# Nanobody design against a bacterial HTH cro/C1-type domain-containing protein

The target is a bacterial HTH cro/C1-type domain-containing protein.

Target sequence: MSVPQSASPAGPPLGEQLRHWRRVRRISQLELASAAGSTPRYVSFIESGRAQPSRQMIGRLARALDVPLRERNVLLLAGGYAPAYTAEPLDSPSWTA

Starting nanobody, numbered sequentially along the chain: QVQLQESGGGLVQAGGSLRLSCAASGTISSINSMGWYRQAPGKEREFVATILGGGRALYADSVKGRFTISRDNAKNTVYLQMNSLKPEDTAVYYCAVNKDPDKPEYYWGQGTQVTVSS

In silico complex, binder last:
Amino acid sequence: MSVPQSASPAGPPLGEQLRHWRRVRRISQLELASAAGSTPRYVSFIESGRAQPSRQMIGRLARALDVPLRERNVLLLAGGYAPAYTAEPLDSPSWTA
Amino acid sequence: QVQLQESGGGLVQAGGSLRLSCAASGTISSINSMGWYRQAPGKEREFVATILGGGRALYADSVKGRFTISRDNAKNTVYLQMNSLKPEDTAVYYCAVNKDPDKPEYYWGQGTQVTVSS
Repeated sequence: MSVPQSASPAGPPLGEQLRHWRRVRRISQLELASAAGSTPRYVSFIESGRAQPSRQMIGRLARALDVPLRERNVLLLAGGYAPAYTAEPLDSPSWTA
Repeated sequence: QVQLQESGGGLVQAGGSLRLSCAASGTISSINSMGWYRQAPGKEREFVATILGGGRALYADSVKGRFTISRDNAKNTVYLQMNSLKPEDTAVYYCAVNKDPDKPEYYWGQGTQVTVSS
């Protein structure tokens, strides 16, 4: 049985995804760390894959980066955590499909 | 290389407002972000707000809804409108400029005192 490398639903490593969001938002590591209650060194370690942040820290980083709620679950998965954000539309019950 | 001149600090009663200004000069052709940090006595310097050249702003949770950052790119000047001030906002406020979000180079002003009396 062959298992595809990096083909998991989580996609690229967490640190690469966080760096991507930071660059899209044009926010420095200092600004991101400050808004997330962390340090630039720790953010740098997370981005390079040298540190594994807690689920709570991933949430703070994602909020500081204004990551859309659906995309925050992608970050949690990449960090090895279960999704924390759920869409609950009651206007489309499954019995109508 | 970048010189920052802050103004607008002072003493104000709780619930009041102040507007800080910071003008950048020198080698300013490639400024990415301009922002504000603050430091109260005995505490670490903390982030307040930053604004990018395109106008997107980021705020600390403690100031969201009360403070508004804005930027005049023609004058290379950043403003911080501080409303509904609280005694815990008392601090020295520092202007900060970053030219490249991927480099650790920041330029800092000398600070302006904001004091909020109860």

All structures and binding outcomes here were predicted by computation, not measured.

## 1. Pro101Met/Asp102Ile

Pro101Met/Asp102Ile scored far below the parent, here the starting nanobody. In CDR3, Pro101 had packed against target Arg26 and Ser28 and hydrogen-bonded to Arg22 through its backbone, while Asp102 formed salt bridges with target Arg22 and Arg23. The mutant had no reliable pose, but two hydrophobic side chains would offer those arginines no countercharge.

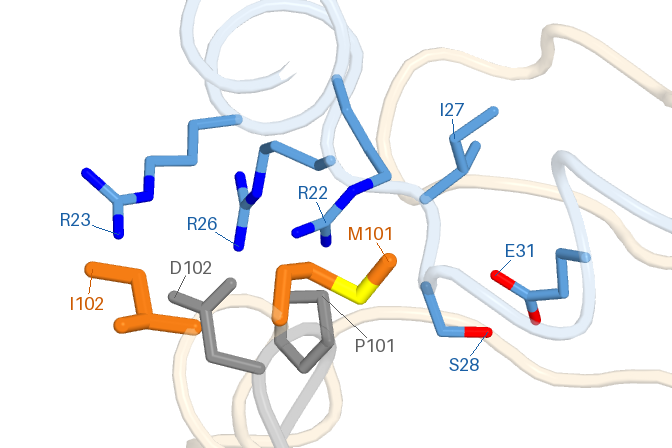
Pro101Met/Asp102Ile near target Arg22, Arg23 and Arg26, with old side chains gray, new ones orange and target residues blue. These views use one predicted model apiece and draw its polar contacts as dashes; a bond that most other predictions lack is treated as absent in the text.

## 2. Asn32Tyr/Thr50Tyr

Asn32Tyr/Thr50Tyr was computed to be strongly unfavorable. Asn32 in CDR1 had hydrogen-bonded to the backbone of target Arg26, and Thr50 in CDR2 to target Glu31. The complex could not be modelled with confidence, perhaps because bulky rings cannot reproduce the bonds of these short polar residues.

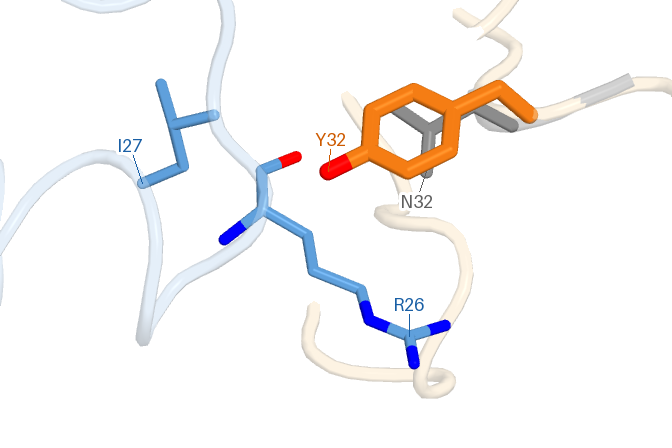
Asn32Tyr overlaid on the parent's pose, beside target Arg26 and Ile27.

## 3. Asp102Asn/Tyr106Ile

Asp102Asn/Tyr106Ile scored below the parent. Tyr106 in CDR3 had rested against target Ser28 and Leu30, with a hydrogen bond to the serine. Isoleucine offers less surface, and asparagine lacks the charge that paired Asp102 with the target's arginines. Either could matter, and no dependable pose emerged.

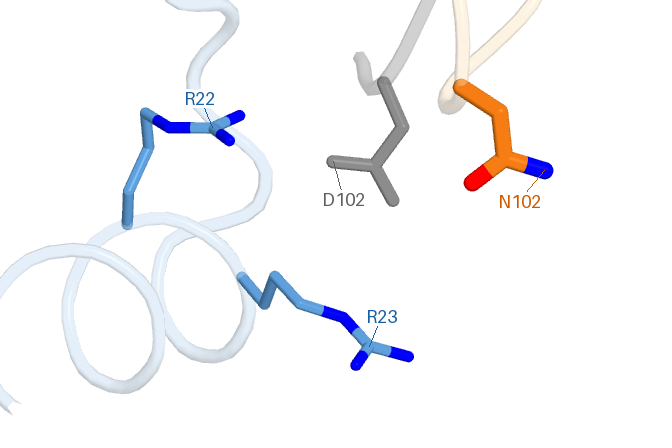
Asp102Asn overlaid on the parent's pose, near target Arg22 and Arg23.

## 4. Thr50Ala/Tyr106Arg

The computed effect of Thr50Ala/Tyr106Arg was very unfavorable. Alanine removed the hydroxyl that bonded to target Glu31, and arginine put a flexible, charged chain where a ring had covered the hydrophobic target Leu30. The mutant's placement was uncertain.

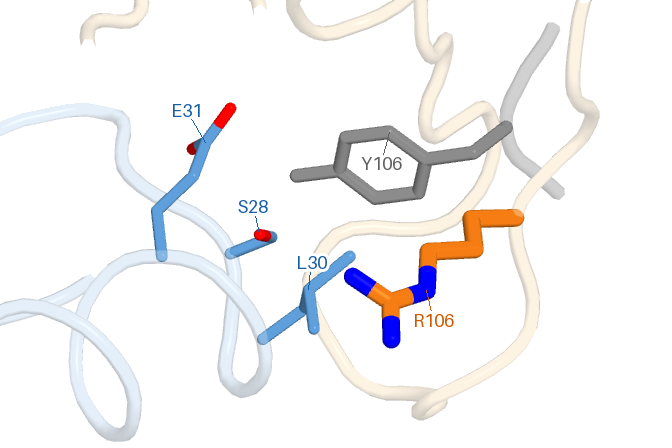
Tyr106Arg with target Ser28, Leu30 and Glu31.

## 5. Arg56Ile/Tyr106Phe

Arg56Ile/Tyr106Phe came in below the parent. Arg56 in CDR2 had sat close to target Arg25, so removing its charge might have eased repulsion, while phenylalanine kept the ring at 106 without its hydroxyl. No convincing pose resulted, and the parent's contacts did not clearly explain the decline.

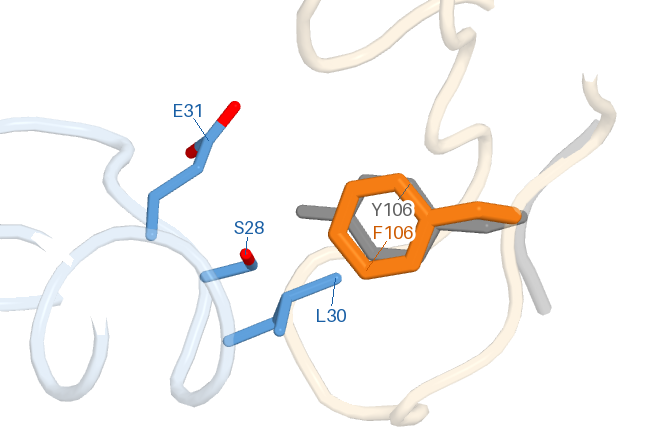
Tyr106Phe overlaid on the parent's pose, by target Ser28, Leu30 and Glu31.

## 6. Thr50Ala/Arg56Phe

Thr50Ala/Arg56Phe was computed to be unfavorable. It too removed a positive charge near target Arg25, but it also gave up the threonine's hydrogen bond to target Glu31. With the binding mode unresolved, the cost could not be divided between the swaps.

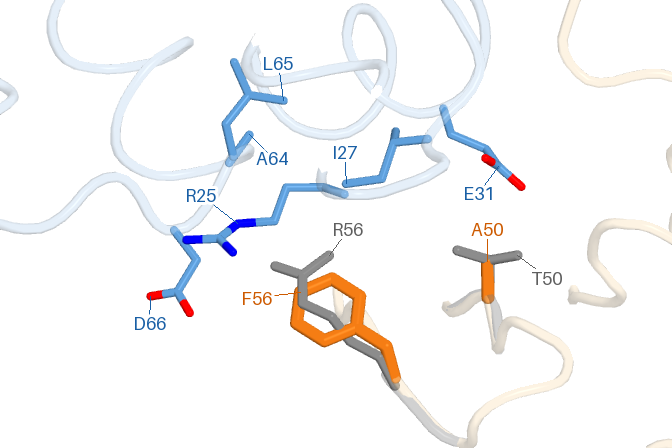
Thr50Ala/Arg56Phe overlaid on the parent's pose, with target Arg25, Glu31 and Asp66.

## 7. Asp102Glu/Tyr106Asn

With Asp102Glu/Tyr106Asn, the nanobody scored far below the parent. Glutamate kept the negative charge facing target Arg22 and Arg23 but lengthened its reach, and asparagine left little to cover target Leu30. The pose was unreliable. Keeping the charge at 102 was evidently not enough in this combination.

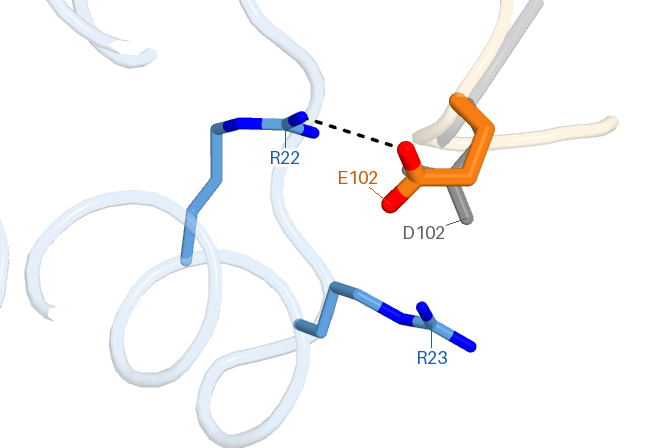
Asp102Glu near target Arg22 and Arg23.

## 8. Arg56Glu/Tyr106Glu

Arg56Glu/Tyr106Glu was unfavorable by computation and gave no trustworthy pose. An acid at 56 could complement target Arg25, but target Asp66 also lay nearby. At 106, glutamate replaced a ring with a negative charge near target Leu30 and Glu31, plausibly a poor match for both.

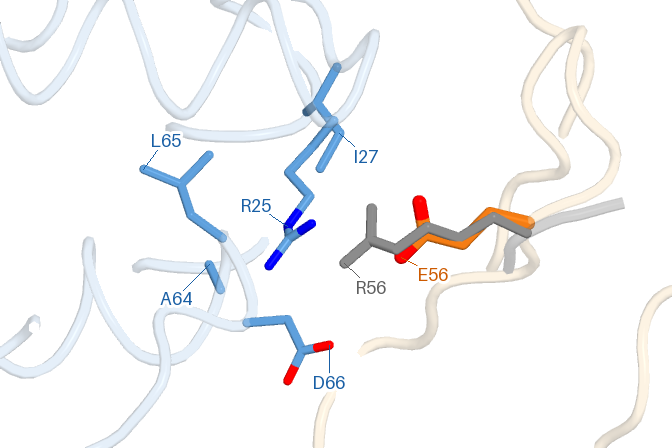
Arg56Glu overlaid on the parent's pose, near target Arg25 and Asp66.

## 9. Thr50Ile/Tyr106Phe

Thr50Ile/Tyr106Phe fell far below the parent. Both swaps removed hydroxyls, which had bonded to target Glu31 and Ser28 respectively, and no firm pose was found. The drop exceeded that of mutant 5, which shared Phe106, hinting that a hydrophobic group at 50 suits the target's carboxylate poorly.

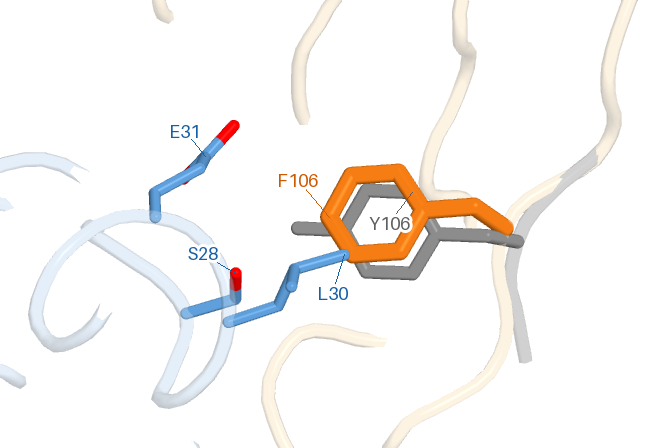
Tyr106Phe overlaid on the parent's pose, alongside target Ser28, Leu30 and Glu31.

## 10. Pro101Val/Asp102Gly

Pro101Val/Asp102Gly was computed to be highly unfavorable. Valine altered the surface against target Arg26, and glycine removed the partner of target Arg22 and Arg23. Both swaps could also loosen CDR3, though the model was too uncertain to show this.

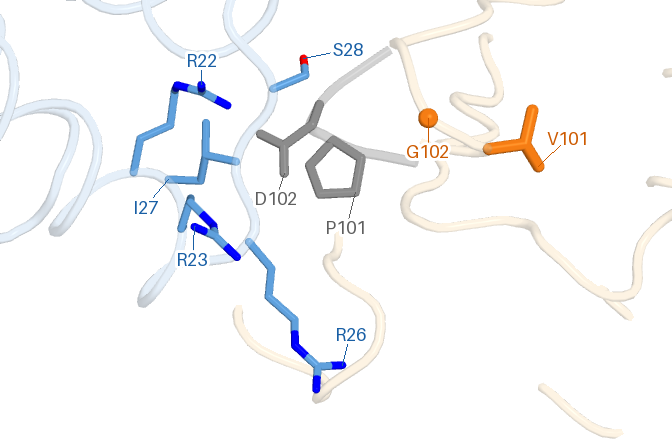
Pro101Val/Asp102Gly overlaid on the parent's pose, by target Arg22, Arg23 and Arg26.

## 11. Ser33Gly/Arg56Ser

Ser33Gly/Arg56Ser scored far below the parent, without a credible pose. Ser33 in CDR1 had hydrogen-bonded to target Glu31, which glycine has no side chain to do. Once again, removing Arg56 from beside target Arg25 brought no net benefit.

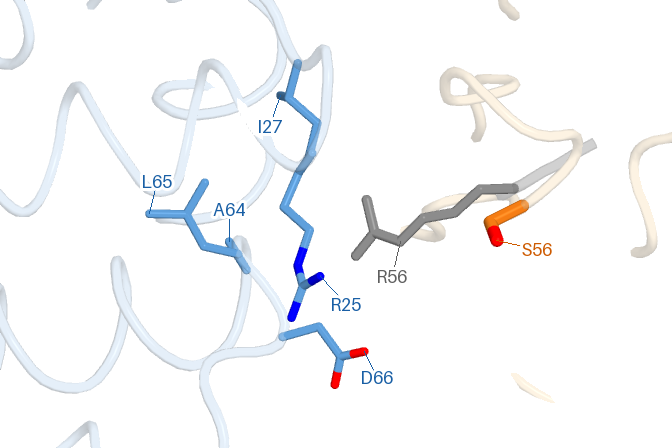
Arg56Ser overlaid on the parent's pose, near target Arg25 and Asp66.

## 12. Leu52Arg/Tyr106Trp

Leu52Arg/Tyr106Trp scored far above the parent and took its place. Leu52 in CDR2 had only packed against target Arg26. Arginine kept that contact, reached target Ile27 and formed a salt bridge with Glu31, supplying both a long packing surface and a countercharge. Trp106 gave up the tyrosine's contacts with target Ser28 and lay across Leu30 and Glu31, so that hydrogen bond was dispensable here.

Elsewhere, framework Tyr37 gained a hydrogen bond to target Ser34, Arg56 a salt bridge to target Asp66, and Leu58 packing on target Glu31, while Pro101 left target Ser28. Fuller engagement of Glu31 probably helped, but neither swap was tested alone.

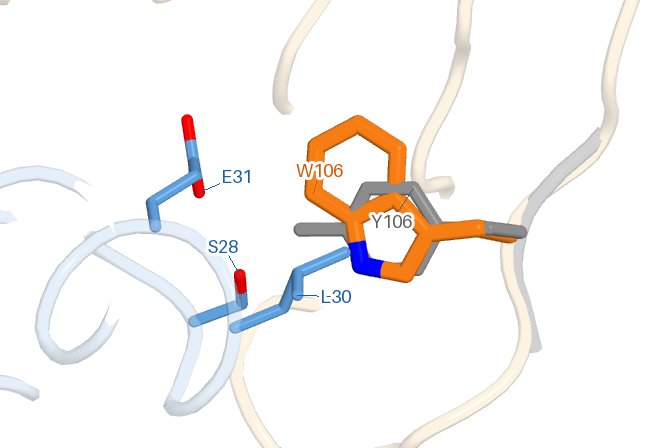
Tyr106Trp with target Ser28, Leu30 and Glu31.

## 13. Ala57Thr/Pro101Tyr

Ala57Thr/Pro101Tyr was computed to be favorable, and both swaps joined Arg52 and Trp106 in the new parent. Position 57 in CDR2 made no lasting target contact as either residue. Tyr101 kept the backbone hydrogen bond to target Arg22 and packed on Arg23 and Arg26, where proline had been touching Arg26 and Ile27.

Asp102 lost its salt bridge to target Arg23, while framework Asp61 recovered the one to target Arg63 seen in the starting design. Aromatic rings sit well against arginines, making Tyr101 a plausible contributor, although an indirect effect of Thr57 could not be excluded.

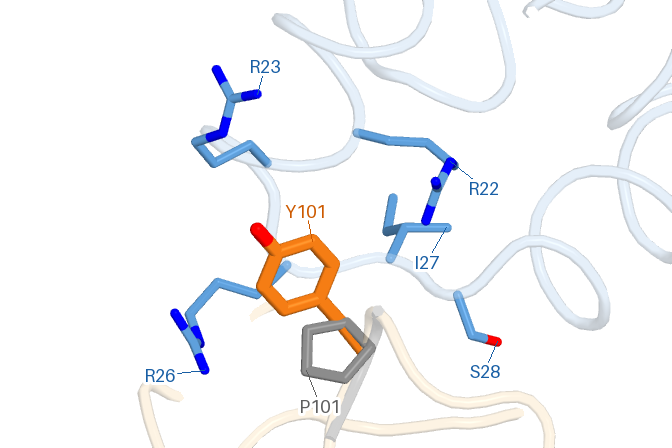
Pro101Tyr among target Arg22, Arg23 and Arg26.

## 14. Asn98Asp/Asp102Asn

Asn98Asp/Asp102Asn scored far below the parent. Asn98 in CDR3 had only grazed target Ser28, whereas aspartate hydrogen-bonded to it and packed on Leu30. Asn102, however, lost the salt bridge to target Arg22 and made only faint contact with Arg22 and Arg23.

The nanobody also shifted. Asn32 traded its hydrogen bonds to target Arg26 for one to Glu31, Ser33 went from bonding with that glutamate to merely packing on it, and Tyr101 picked up target Ser28. The new contacts apparently did not make up for the lost ones.

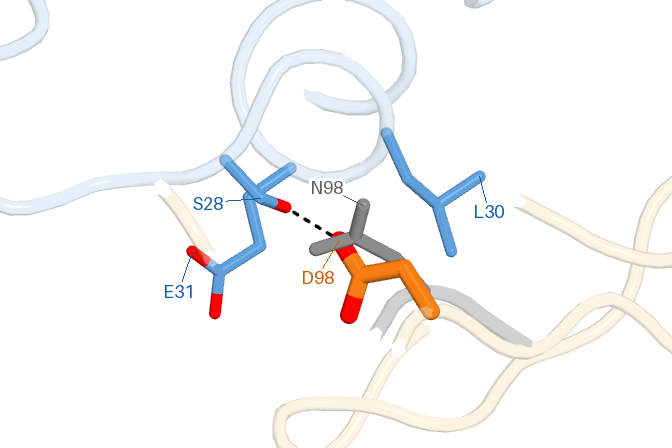
Asn98Asp near target Ser28, Leu30 and Glu31, with the parent overlaid on the mutant's pose.

## 15. Ser33Asn/Tyr101Gln

Computation rated Ser33Asn/Tyr101Gln strongly unfavorable. Asparagine can donate a hydrogen bond but may not fit serine's place beside target Glu31, and glutamine lacks the ring that lay against target Arg23 and Arg26. There was no secure pose to test either idea.

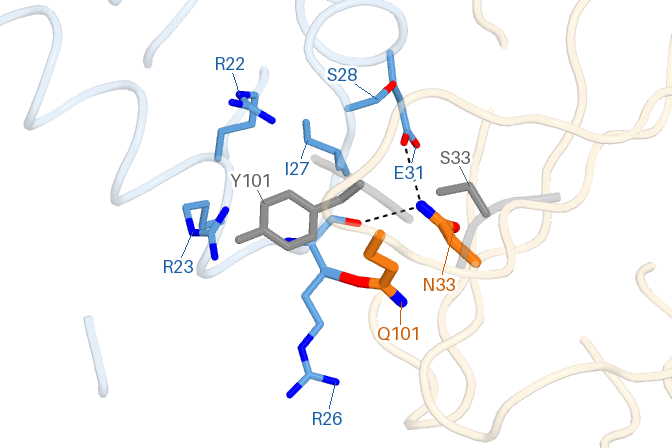
Ser33Asn/Tyr101Gln with target Arg23, Arg26 and Glu31.

## 16. Tyr101Pro/Trp106Phe

Tyr101Pro/Trp106Phe landed far below the parent. Proline kept the backbone bond to target Arg22 and packed on Arg26 and Ile27, leaving Arg23. Phe106 touched target Ser28 as well as Leu30 and Glu31. Asp102 regained its salt bridge and packed on target Arg23, and Arg52 bonded to the backbone of target Arg26, but Tyr37 lost its bond to target Ser34.

These exchanges did not obviously explain so large a drop. Since Pro101 had served well alongside Trp106 in mutant 12, the smaller ring at 106 may have contributed.

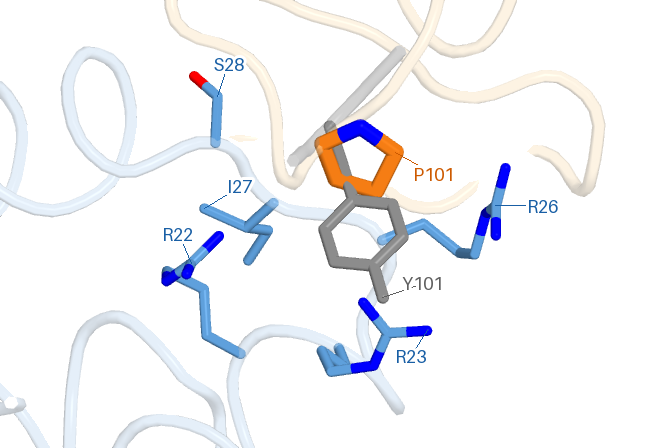
Tyr101Pro by target Arg22, Arg23, Arg26 and Ile27.

## 17. Arg56Lys/Tyr101Asp

Arg56Lys/Tyr101Asp was computed to be very unfavorable, and its pose was indeterminate. Arg56 had packed on target Arg25 and paired with Asp66, and lysine kept its charge without its flat guanidinium group. Asp101 offered a countercharge to the target's arginines, but perhaps too little surface to replace the ring.

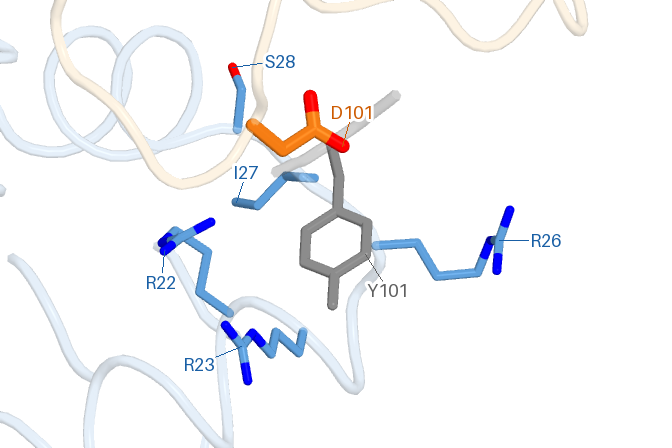
Tyr101Asp near target Arg22, Arg23 and Arg26.

## 18. Tyr101Leu/Asp102Leu

Tyr101Leu/Asp102Leu scored far below the parent. The swaps removed the ring against target Arg23 and Arg26 and the acid paired with Arg22. As in mutant 1, two aliphatic residues facing this basic patch yielded no reliable pose.

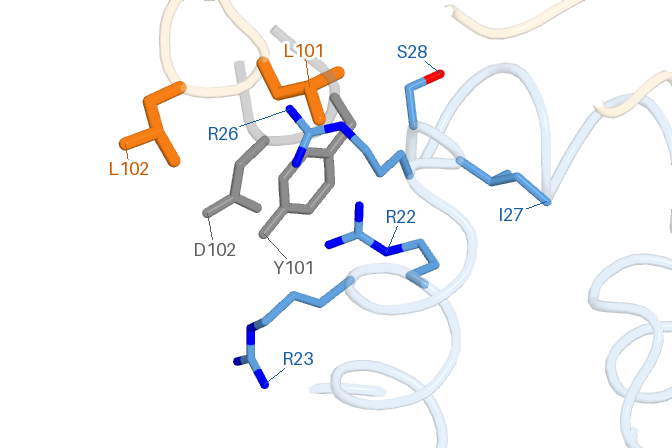
Tyr101Leu/Asp102Leu overlaid on the parent's pose, by target Arg22, Arg23 and Arg26.

## What the predictions favor for this target

The best design was mutant 13, carrying Leu52Arg/Ala57Thr/Pro101Tyr/Tyr106Trp. It scored far above the starting nanobody, with a confidently predicted interface.

Final sequence: QVQLQESGGGLVQAGGSLRLSCAASGTISSINSMGWYRQAPGKEREFVATIRGGGRTLYADSVKGRFTISRDNAKNTVYLQMNSLKPEDTAVYYCAVNKDYDKPEWYWGQGTQVTVSS

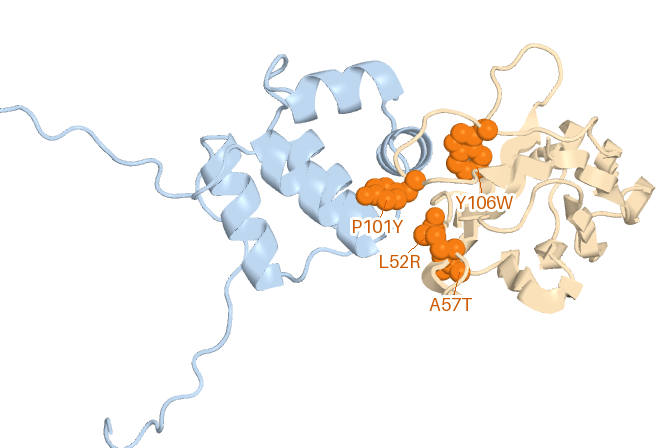
The final complex, with the target pale blue, the nanobody pale orange and side chains changed from the start as orange spheres.

The predictions favored surrounding target Glu31 with short hydrogen-bond donors, Ser33 and Thr50, and a positive partner, Arg52. The neighboring Leu30, on the same helix, was best covered by a large aromatic, Trp106. The target's basic patch suited a ring and an acid: Tyr101 against Arg23 and Arg26, and Asp102 paired with Arg22. Asn32 added hydrogen bonds to Arg26 in the target's loop.

Around this core, nanobody Tyr37 and Phe47 packed on target Ser34, Leu58 covered target Ile27 and Ala64, and Asp61 paired with target Arg63. Arg56 reached target Asp66 despite the like charge of Arg25, and no mutant replacing it improved on its parent.

The predictions argued against neutralizing position 102, placing aliphatic pairs at 101 and 102, replacing the small hydroxyl residues at 33 and 50, and shrinking or charging position 106. Because every mutant carried two swaps, these preferences are inferences from combinations rather than isolated effects.